Researcher: The target is a bacterial phosphotyrosine protein phosphatase I domain-containing protein, with this sequence: MRFLFVCTGNTCRSPIAERLARRLYPEHEWQSAGVMPLYELQPLSARVITEAGGSAEGFSGQDVHDLDLSQFDHVILIGETARNHSGPLPEGVGQHIWYIFDPYNAIGTDEERLEIYREAREEILSHLEELASELGLEKASAG

The starting design is a 94-residue minibinder: NDLEKLSRKQRRRLRKQEKNFEIIVKAYRILRRAQKLHKKFGKKVAEKLVKKAKKLFKKMYEYYEKGDFDKFQKVSSGKLEDLEDEVDDLDDLQ

In silico complex, binder last:
Amino acid sequence: MRFLFVCTGNTCRSPIAERLARRLYPEHEWQSAGVMPLYELQPLSARVITEAGGSAEGFSGQDVHDLDLSQFDHVILIGETARNHSGPLPEGVGQHIWYIFDPYNAIGTDEERLEIYREAREEILSHLEELASELGLEKASAG
Amino acid sequence: NDLEKLSRKQRRRLRKQEKNFEIIVKAYRILRRAQKLHKKFGKKVAEKLVKKAKKLFKKMYEYYEKGDFDKFQKVSSGKLEDLEDEVDDLDDLQ
Repeated sequence: MRFLFVCTGNTCRSPIAERLARRLYPEHEWQSAGVMPLYELQPLSARVITEAGGSAEGFSGQDVHDLDLSQFDHVILIGETARNHSGPLPEGVGQHIWYIFDPYNAIGTDEERLEIYREAREEILSHLEELASELGLEKASAG
Repeated sequence: NDLEKLSRKQRRRLRKQEKNFEIIVKAYRILRRAQKLHKKFGKKVAEKLVKKAKKLFKKMYEYYEKGDFDKFQKVSSGKLEDLEDEVDDLDDLQ
């Protein structure tokens, strides 16, 4: 199946979701986009992806309104802003809504900010496992 | 435990900031709609809408980043809806 994660900036939540979903459920296709994309992956997003065994290589942000959404089986809207600004989904596309805070504007020391990104990752992983159970997705073997 | 307390306080703040940021994203989407109409049809009226939308988006973003929410509210109040209506009207004519 083909999946799209949408958040506001496509630099934190949806890239983390994309890259960890690719690691955990490699038999499916996973992409991400934003409603106001920043196009570059945040360093702390890359850090928490690689900590969890995902790959941050080759990431480039994209605008959800530049995509043909009918190509996806499921679209996951991460946050109220993504829900309100992605537009109506085409018929036959599964819609899912995840309410996960955006770590983008975290303030503090590098360690404090990293911890906020880790918390967002853990919320993403929890929702992802729930989605995978609902859809019967098979997890990759533990490496 | 101090990191856990900071994390909870920070998460509450970030959720509030996301709601305030929603209005900026609305301005950005209006700008992108005007840009697409201008690119597709090349009309001067669409160019004027792009300039209006860009100016509004830039002001809203600047006041938001400065924490000047009174000016943010003033500059966005009513103007976003009016601009969206102008873009809708142009879109309907095409």

What does the site look like?

Modeller: All structures and changes in binding here are computed, not measured. The binder's first helix runs from the target's acidic E119 and E123, across its F101–I107 loop, past T81 and H85, to its V35–P37 loop and acidic D63 and D66. The second helix touches target M36.

Researcher: Would K58R, Y61F and E65Q together help or hurt the interaction?

Modeller: Help, by prediction, so this design becomes the baseline. None of these second-helix positions had a steady contact. Now F61 rests against the target's nonpolar M36 and L38, Q65's backbone hydrogen-bonds to target N105, and binder Y64 reaches target M36 and Y104. R58 stays uninvolved. The wider interface may explain the gain, though no single mutation can be credited.

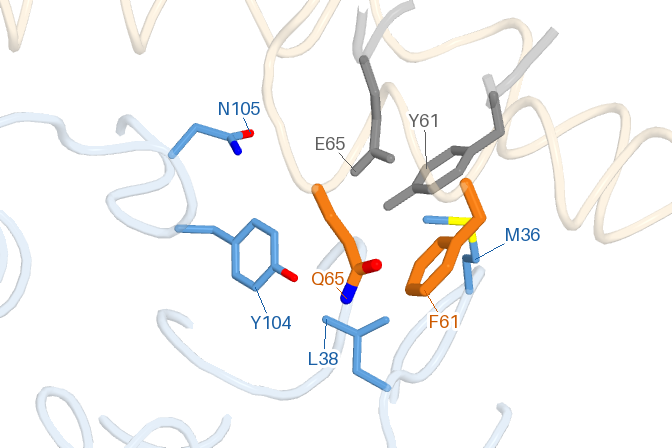
Y61F and E65Q near target M36, L38, Y104 and N105, with old side chains gray, new ones orange and target residues blue. Here and below, any dashes link polar atoms that lie close in one sampled model; the discussion ignores those that don't recur across predictions.

Researcher: Does the R15I, V25L, F57Y variant bind more tightly than the baseline?

Modeller: No, less tightly in the model, and in a different pose. Binder R15 loses its contact with target F101 and salt bridge to E123. V25 nestled among target V35, M36, T81 and H85, whereas leucine only grazes M36. Y57 adds a hydrogen bond to the M36 backbone, apparently too little compensation.

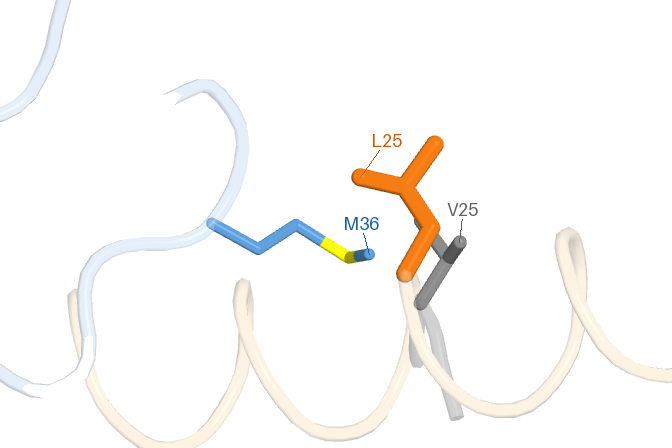
V25L beside target M36, with the old binder overlaid on the new pose.

Researcher: True or false: Q10N, E22N and K26L would cost some binding.

Modeller: True, binding is predicted to drop. The shorter N10 keeps its hydrogen bond to the target's I107 backbone but stops packing against A106 and I107, a possible cause. N22 still hydrogen-bonds to target N84 and H85, and position 26 only brushes H85 either way.

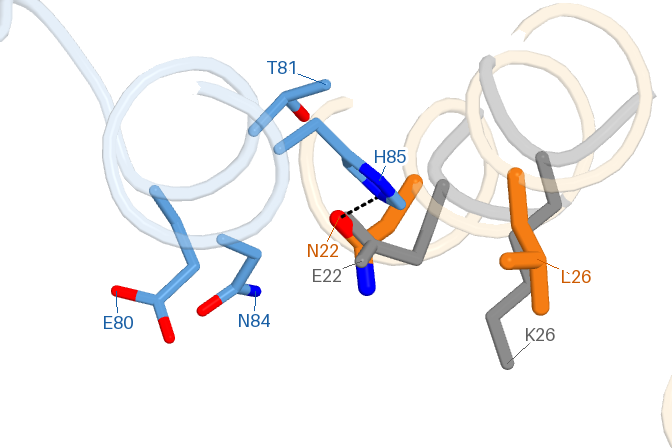
E22N and K26L near target E80, T81, N84 and H85.

Researcher: Where does R13K, Q17T, K26L stand relative to the baseline?

Modeller: Far behind, as computed. Binder R13 hydrogen-bonded to the target's N105 backbone and lay against I107; lysine keeps the charge but neither contact. Positions 17 and 26 lose their faint contacts, the pose shifts, and binder Q10 leaves I107. A loosened hold on that loop seems likely to matter.

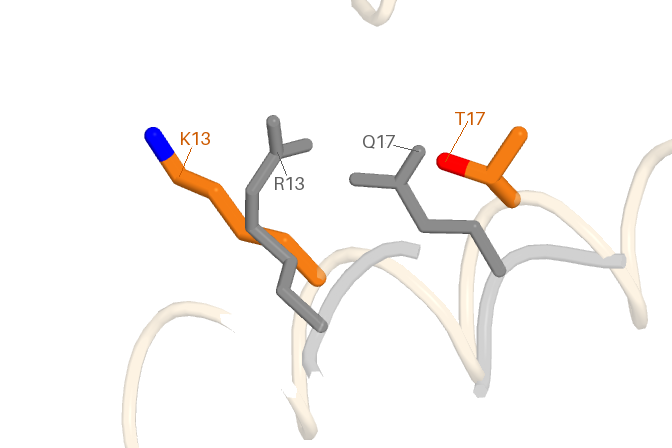
R13K and Q17T, with the old binder overlaid on the new pose.

Researcher: Your verdict on L14A with K26R: help, hindrance or neither?

Modeller: A predicted hindrance. Binder L14 sits against target F101, N105 and A106, while alanine just skims D102, presumably leaving nonpolar surface uncovered. R26 finds no steady partner, and the binder's R15 loses its salt bridge to target E123.

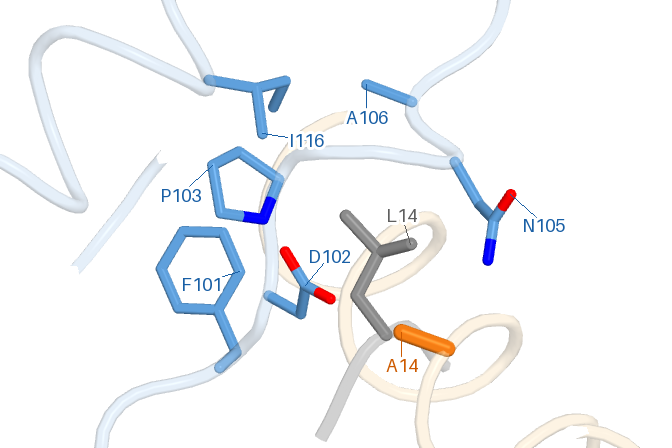
L14A among target F101, D102, P103, N105, A106 and I116.

Researcher: Would R11A and Y28M help or hurt?

Modeller: Hurt, the prediction says, and the pose changes. Alanine cannot reach target F101 and E119 as R11 did. M28 keeps target M36 and P37 but gives up tyrosine's packing on V35 and hydrogen bond to D63. Either loss could be responsible.

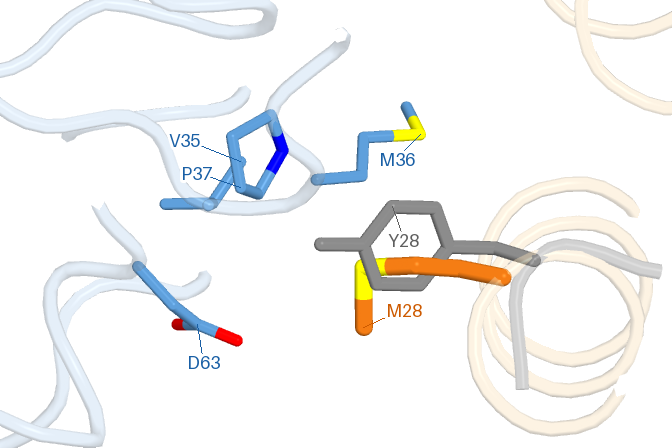
Y28M near target V35, M36, P37 and D63, with the old binder overlaid on the new pose.

Researcher: Does Q10F with R13S bind more tightly than the baseline?

Modeller: No, it is expected to bind less tightly. Both original residues hydrogen-bonded to the backbone of the target's F101–I107 loop. Phenylalanine's ring cannot, and serine is probably too short. Neither keeps a steady contact, and binder L14 also leaves the loop.

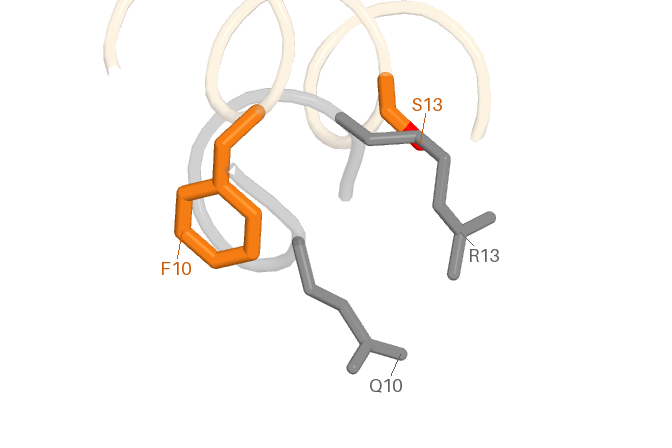
Q10F and R13S, with the old binder overlaid on the new pose.

Researcher: True or false: V25L alone would cost binding.

Modeller: True, modelled binding falls. Again the pose changes, and valine's contacts with target V35, M36, T81 and H85 dwindle to a glancing touch on M36. I infer that the space is too tight for leucine.

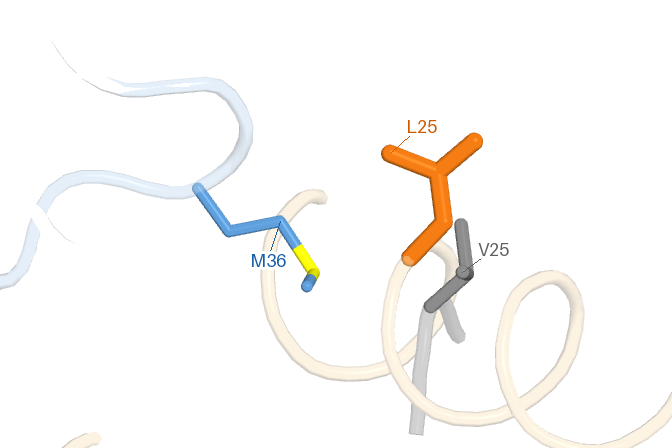
V25L alone beside target M36, with the old binder overlaid on the new pose.

Researcher: Where does R15L with E18Y stand?

Modeller: Far behind the baseline in predicted binding. L15 loses arginine's contacts with target F101 and E123. Binder E18 hydrogen-bonded to the target backbone at E80 and T81 and paired with the binder's own R13; bulky tyrosine merely brushes E80. The pose shifts, plausibly because these charged anchors are gone.

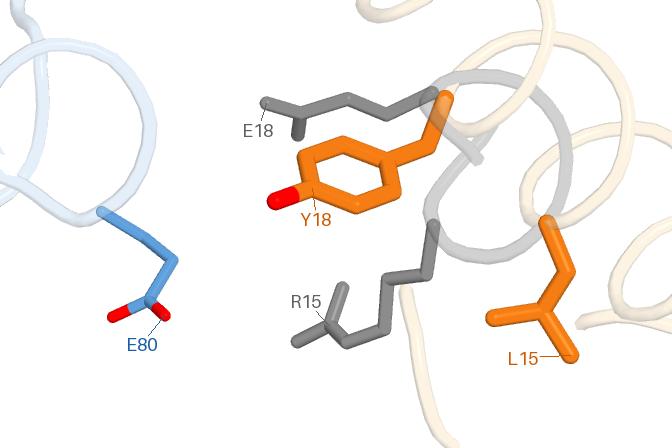
E18Y and R15L near target E80, with the old binder overlaid on the new pose.

Researcher: What is your verdict on R11L, R15P and E18F?

Modeller: A large hindrance, by prediction, with a different pose. The arginines lose target F101 and the acidic E119 and E123, and F18 cannot make glutamate's hydrogen bonds. No replacement holds a steady contact, and proline may also disturb the helix.

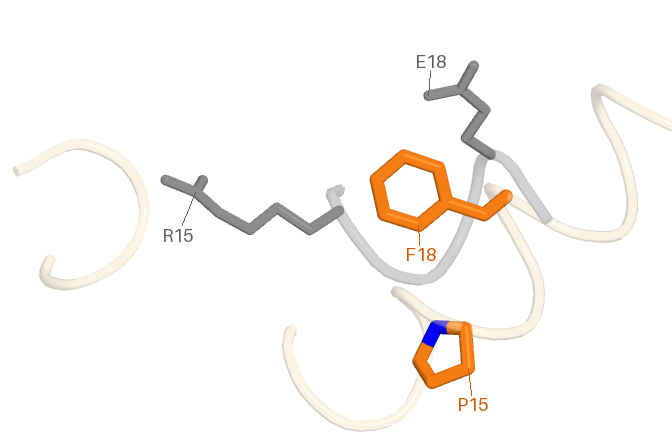
E18F and R15P, with the old binder overlaid on the new pose.

Researcher: Would V25T and R29V help or hurt?

Modeller: Neither, really: predicted binding is about level, and the baseline stays. Yet the pose changes, T25 loses valine's packing, and V29 loses arginine's salt bridge to target D63, hydrogen bond to the V35 backbone and contact with H65. Threonine is at least valine-sized, but the contacts don't explain this result.

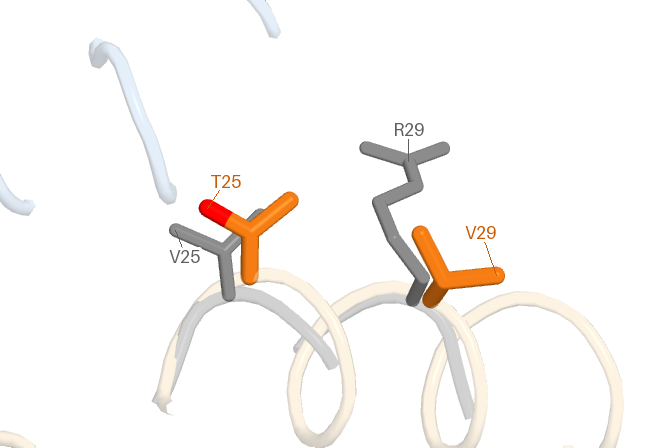
V25T and R29V, with the old binder overlaid on the new pose.

Researcher: Does R13K, E22A, R29Q bind more tightly than the baseline?

Modeller: No, far less tightly in the model. K13 touches target I107 but lacks the hydrogen bond to N105. A22 cannot hydrogen-bond to target N84 and H85, and neutral Q29 loses the D63 salt bridge. The pose shifts, perhaps because polar links break all along the helix.

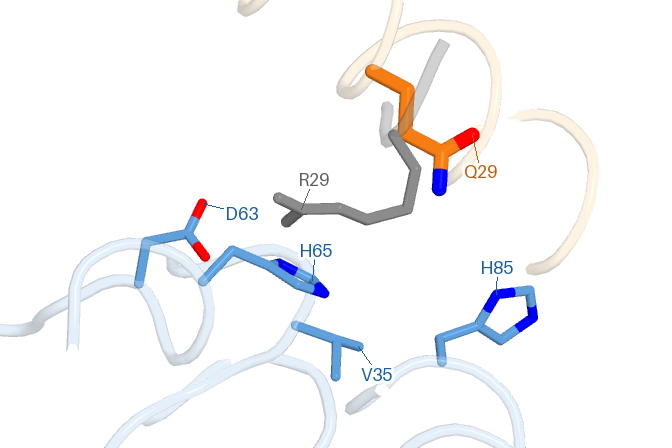
R29Q near target V35, D63, H65 and H85.

Researcher: True or false: E62D with Y64H would cost binding.

Modeller: False; it gains predicted binding and becomes the baseline. Position 62 has no steady target contact either way. H64 only grazes target N105, giving up tyrosine's backbone hydrogen bond there and its packing on M36 and Y104. However, binder Q65 gains a side-chain hydrogen bond to N105, and binder K36 bonds to the target's H65 backbone. The benefit may be indirect.

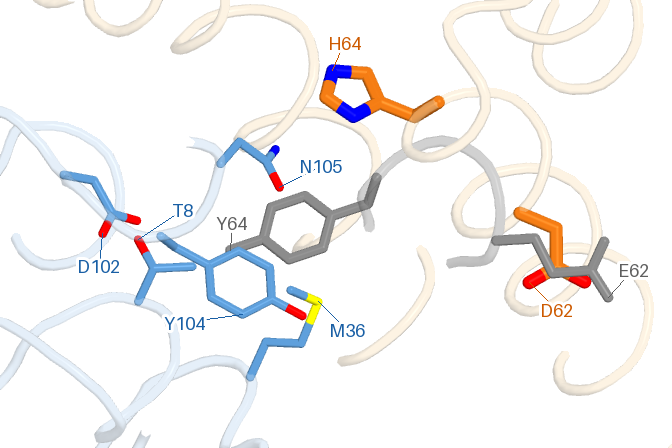
Y64H and E62D near target T8, M36, D102, Y104 and N105.

Researcher: Where does Y28H stand against this baseline?

Modeller: Far behind, as computed. Histidine keeps target M36 and P37 but loses V35. The pose shifts, and distant contacts go too, including binder S7's hydrogen bond to target E119. Tyrosine's larger ring may help seat the whole helix.

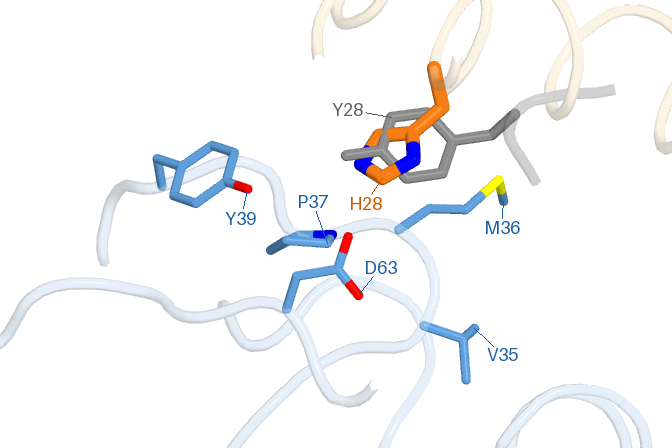
Y28H near target V35, M36, P37, Y39 and D63.

Researcher: Is L31F a help, a hindrance or neither?

Modeller: A hindrance, according to the prediction. Neither residue steadily touches the target, yet the pose shifts, separating binder L6 and S7 from target E112 and E119. The bigger ring might disturb the binder's own packing, but that is a guess.

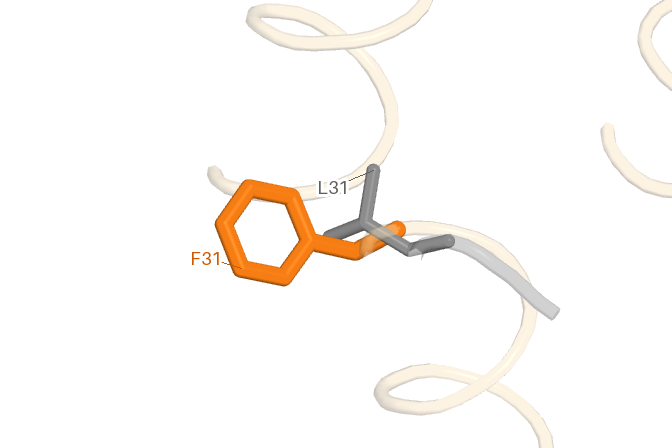
L31F on the binder's first helix.

Researcher: Would Q10M and E18N help or hurt?

Modeller: Hurt, and the predicted loss is large. M10 keeps target I116 but loses A106 and I107, including the backbone hydrogen bond. N18 drops glutamate's bond to the target's T81 backbone, and binder R13 also leaves the loop. Both positions seem to need polar groups with sufficient reach.

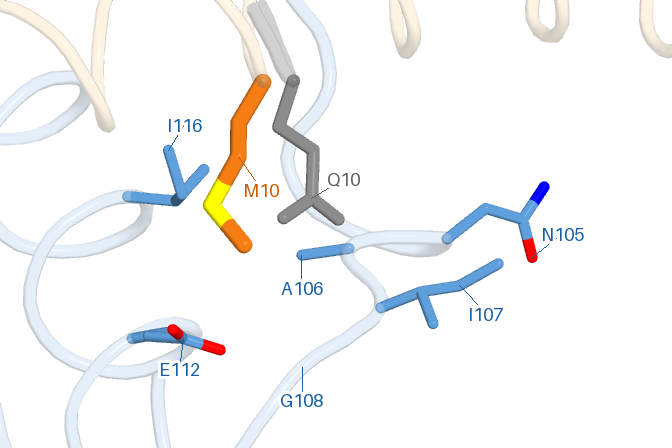
Q10M near target N105, A106, I107, G108, E112 and I116.

Researcher: Does H64F bind more tightly than the baseline?

Modeller: No, it is modelled as binding far less tightly. Both rings only skim target N105, but binder Q65 loses its hydrogen bond there, and binder K36 loses target H65 and D66. Tyrosine and histidine both carry polar groups, so a wholly nonpolar ring may suit this spot poorly.

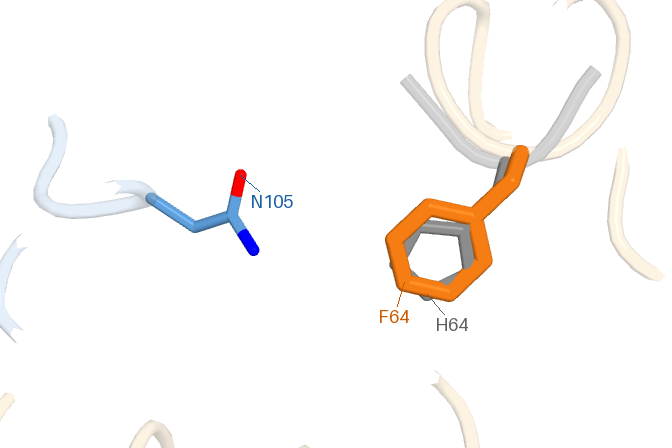
H64F beside target N105.

Researcher: True or false: E22N alone would cost binding.

Modeller: False; predicted binding improves, and it is carried forward. Asparagine keeps the hydrogen bonds to target N84 and H85 and trades packing on H85 for a bond from its own backbone, although binder K36 loses its salt bridge to target D66. Removing a negative charge near target E80 may help. The earlier design containing E22N may therefore have suffered from its other mutations, though its baseline differed.

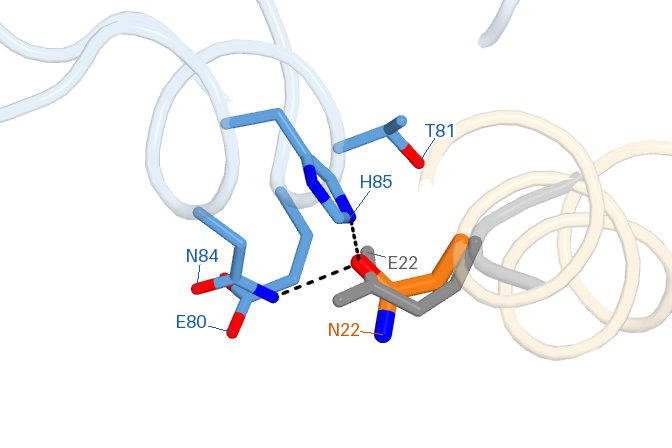
E22N near target E80, T81, N84 and H85.

Researcher: Where does I24A with Y28H stand?

Modeller: Far behind the baseline in the prediction, with a different pose. A24 still touches target M36. H28 gains hydrogen bonds to target Y39 and the P37 backbone but again loses V35. The new bonds apparently cannot replace tyrosine's fit.

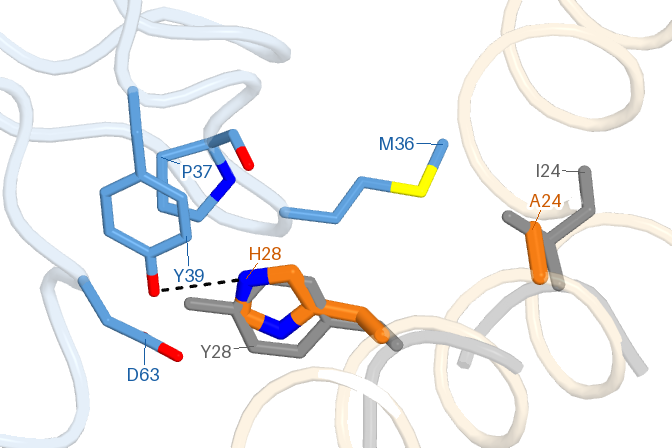
Y28H and I24A near target M36, P37, Y39 and D63, with the old binder overlaid on the new pose.

Researcher: Which design is best overall?

Modeller: The one carrying E22N, K58R, Y61F, E62D, Y64H and E65Q. It is predicted to bind far better than the start, with a confidently modelled interface: NDLEKLSRKQRRRLRKQEKNFNIIVKAYRILRRAQKLHKKFGKKVAEKLVKKAKKLFRKMFDYHQKGDFDKFQKVSSGKLEDLEDEVDDLDDLQ

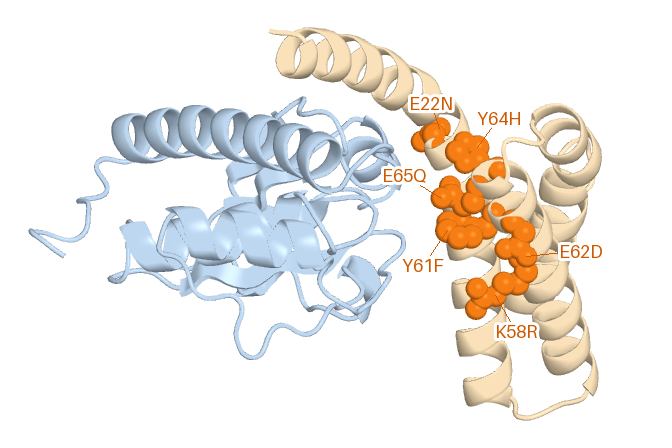
The final complex, with the target pale blue, the binder pale orange and side chains that differ from the start as orange spheres.

Researcher: What does this target want from a binder?

Modeller: The predictions favor long polar side chains around the target's F101–I107 loop: binder Q10 and R13 bonding to its backbone, L14 covering its nonpolar surface, and R11 and R15 lying against F101 near the acidic helix. Further along, they favor glutamate at binder position 18 for target E80 and T81, and neutral asparagine at 22 for N84 and H85. Much of this rests on mutations made in groups.

Around target V35–P37, they favor compact V25 and the full ring of Y28, with second-helix F61 against M36, polar H64, and Q65 reaching target N105. Binder R29 and R32 pair with the target's D63 and D66 patch, though one design did as well without R29.

They disfavor shortening or stripping the polar groups at binder positions 10, 11, 13, 15 and 18, leucine at 25, histidine at 28, and phenylalanine at 31 or 64, even where that residue hardly meets the target.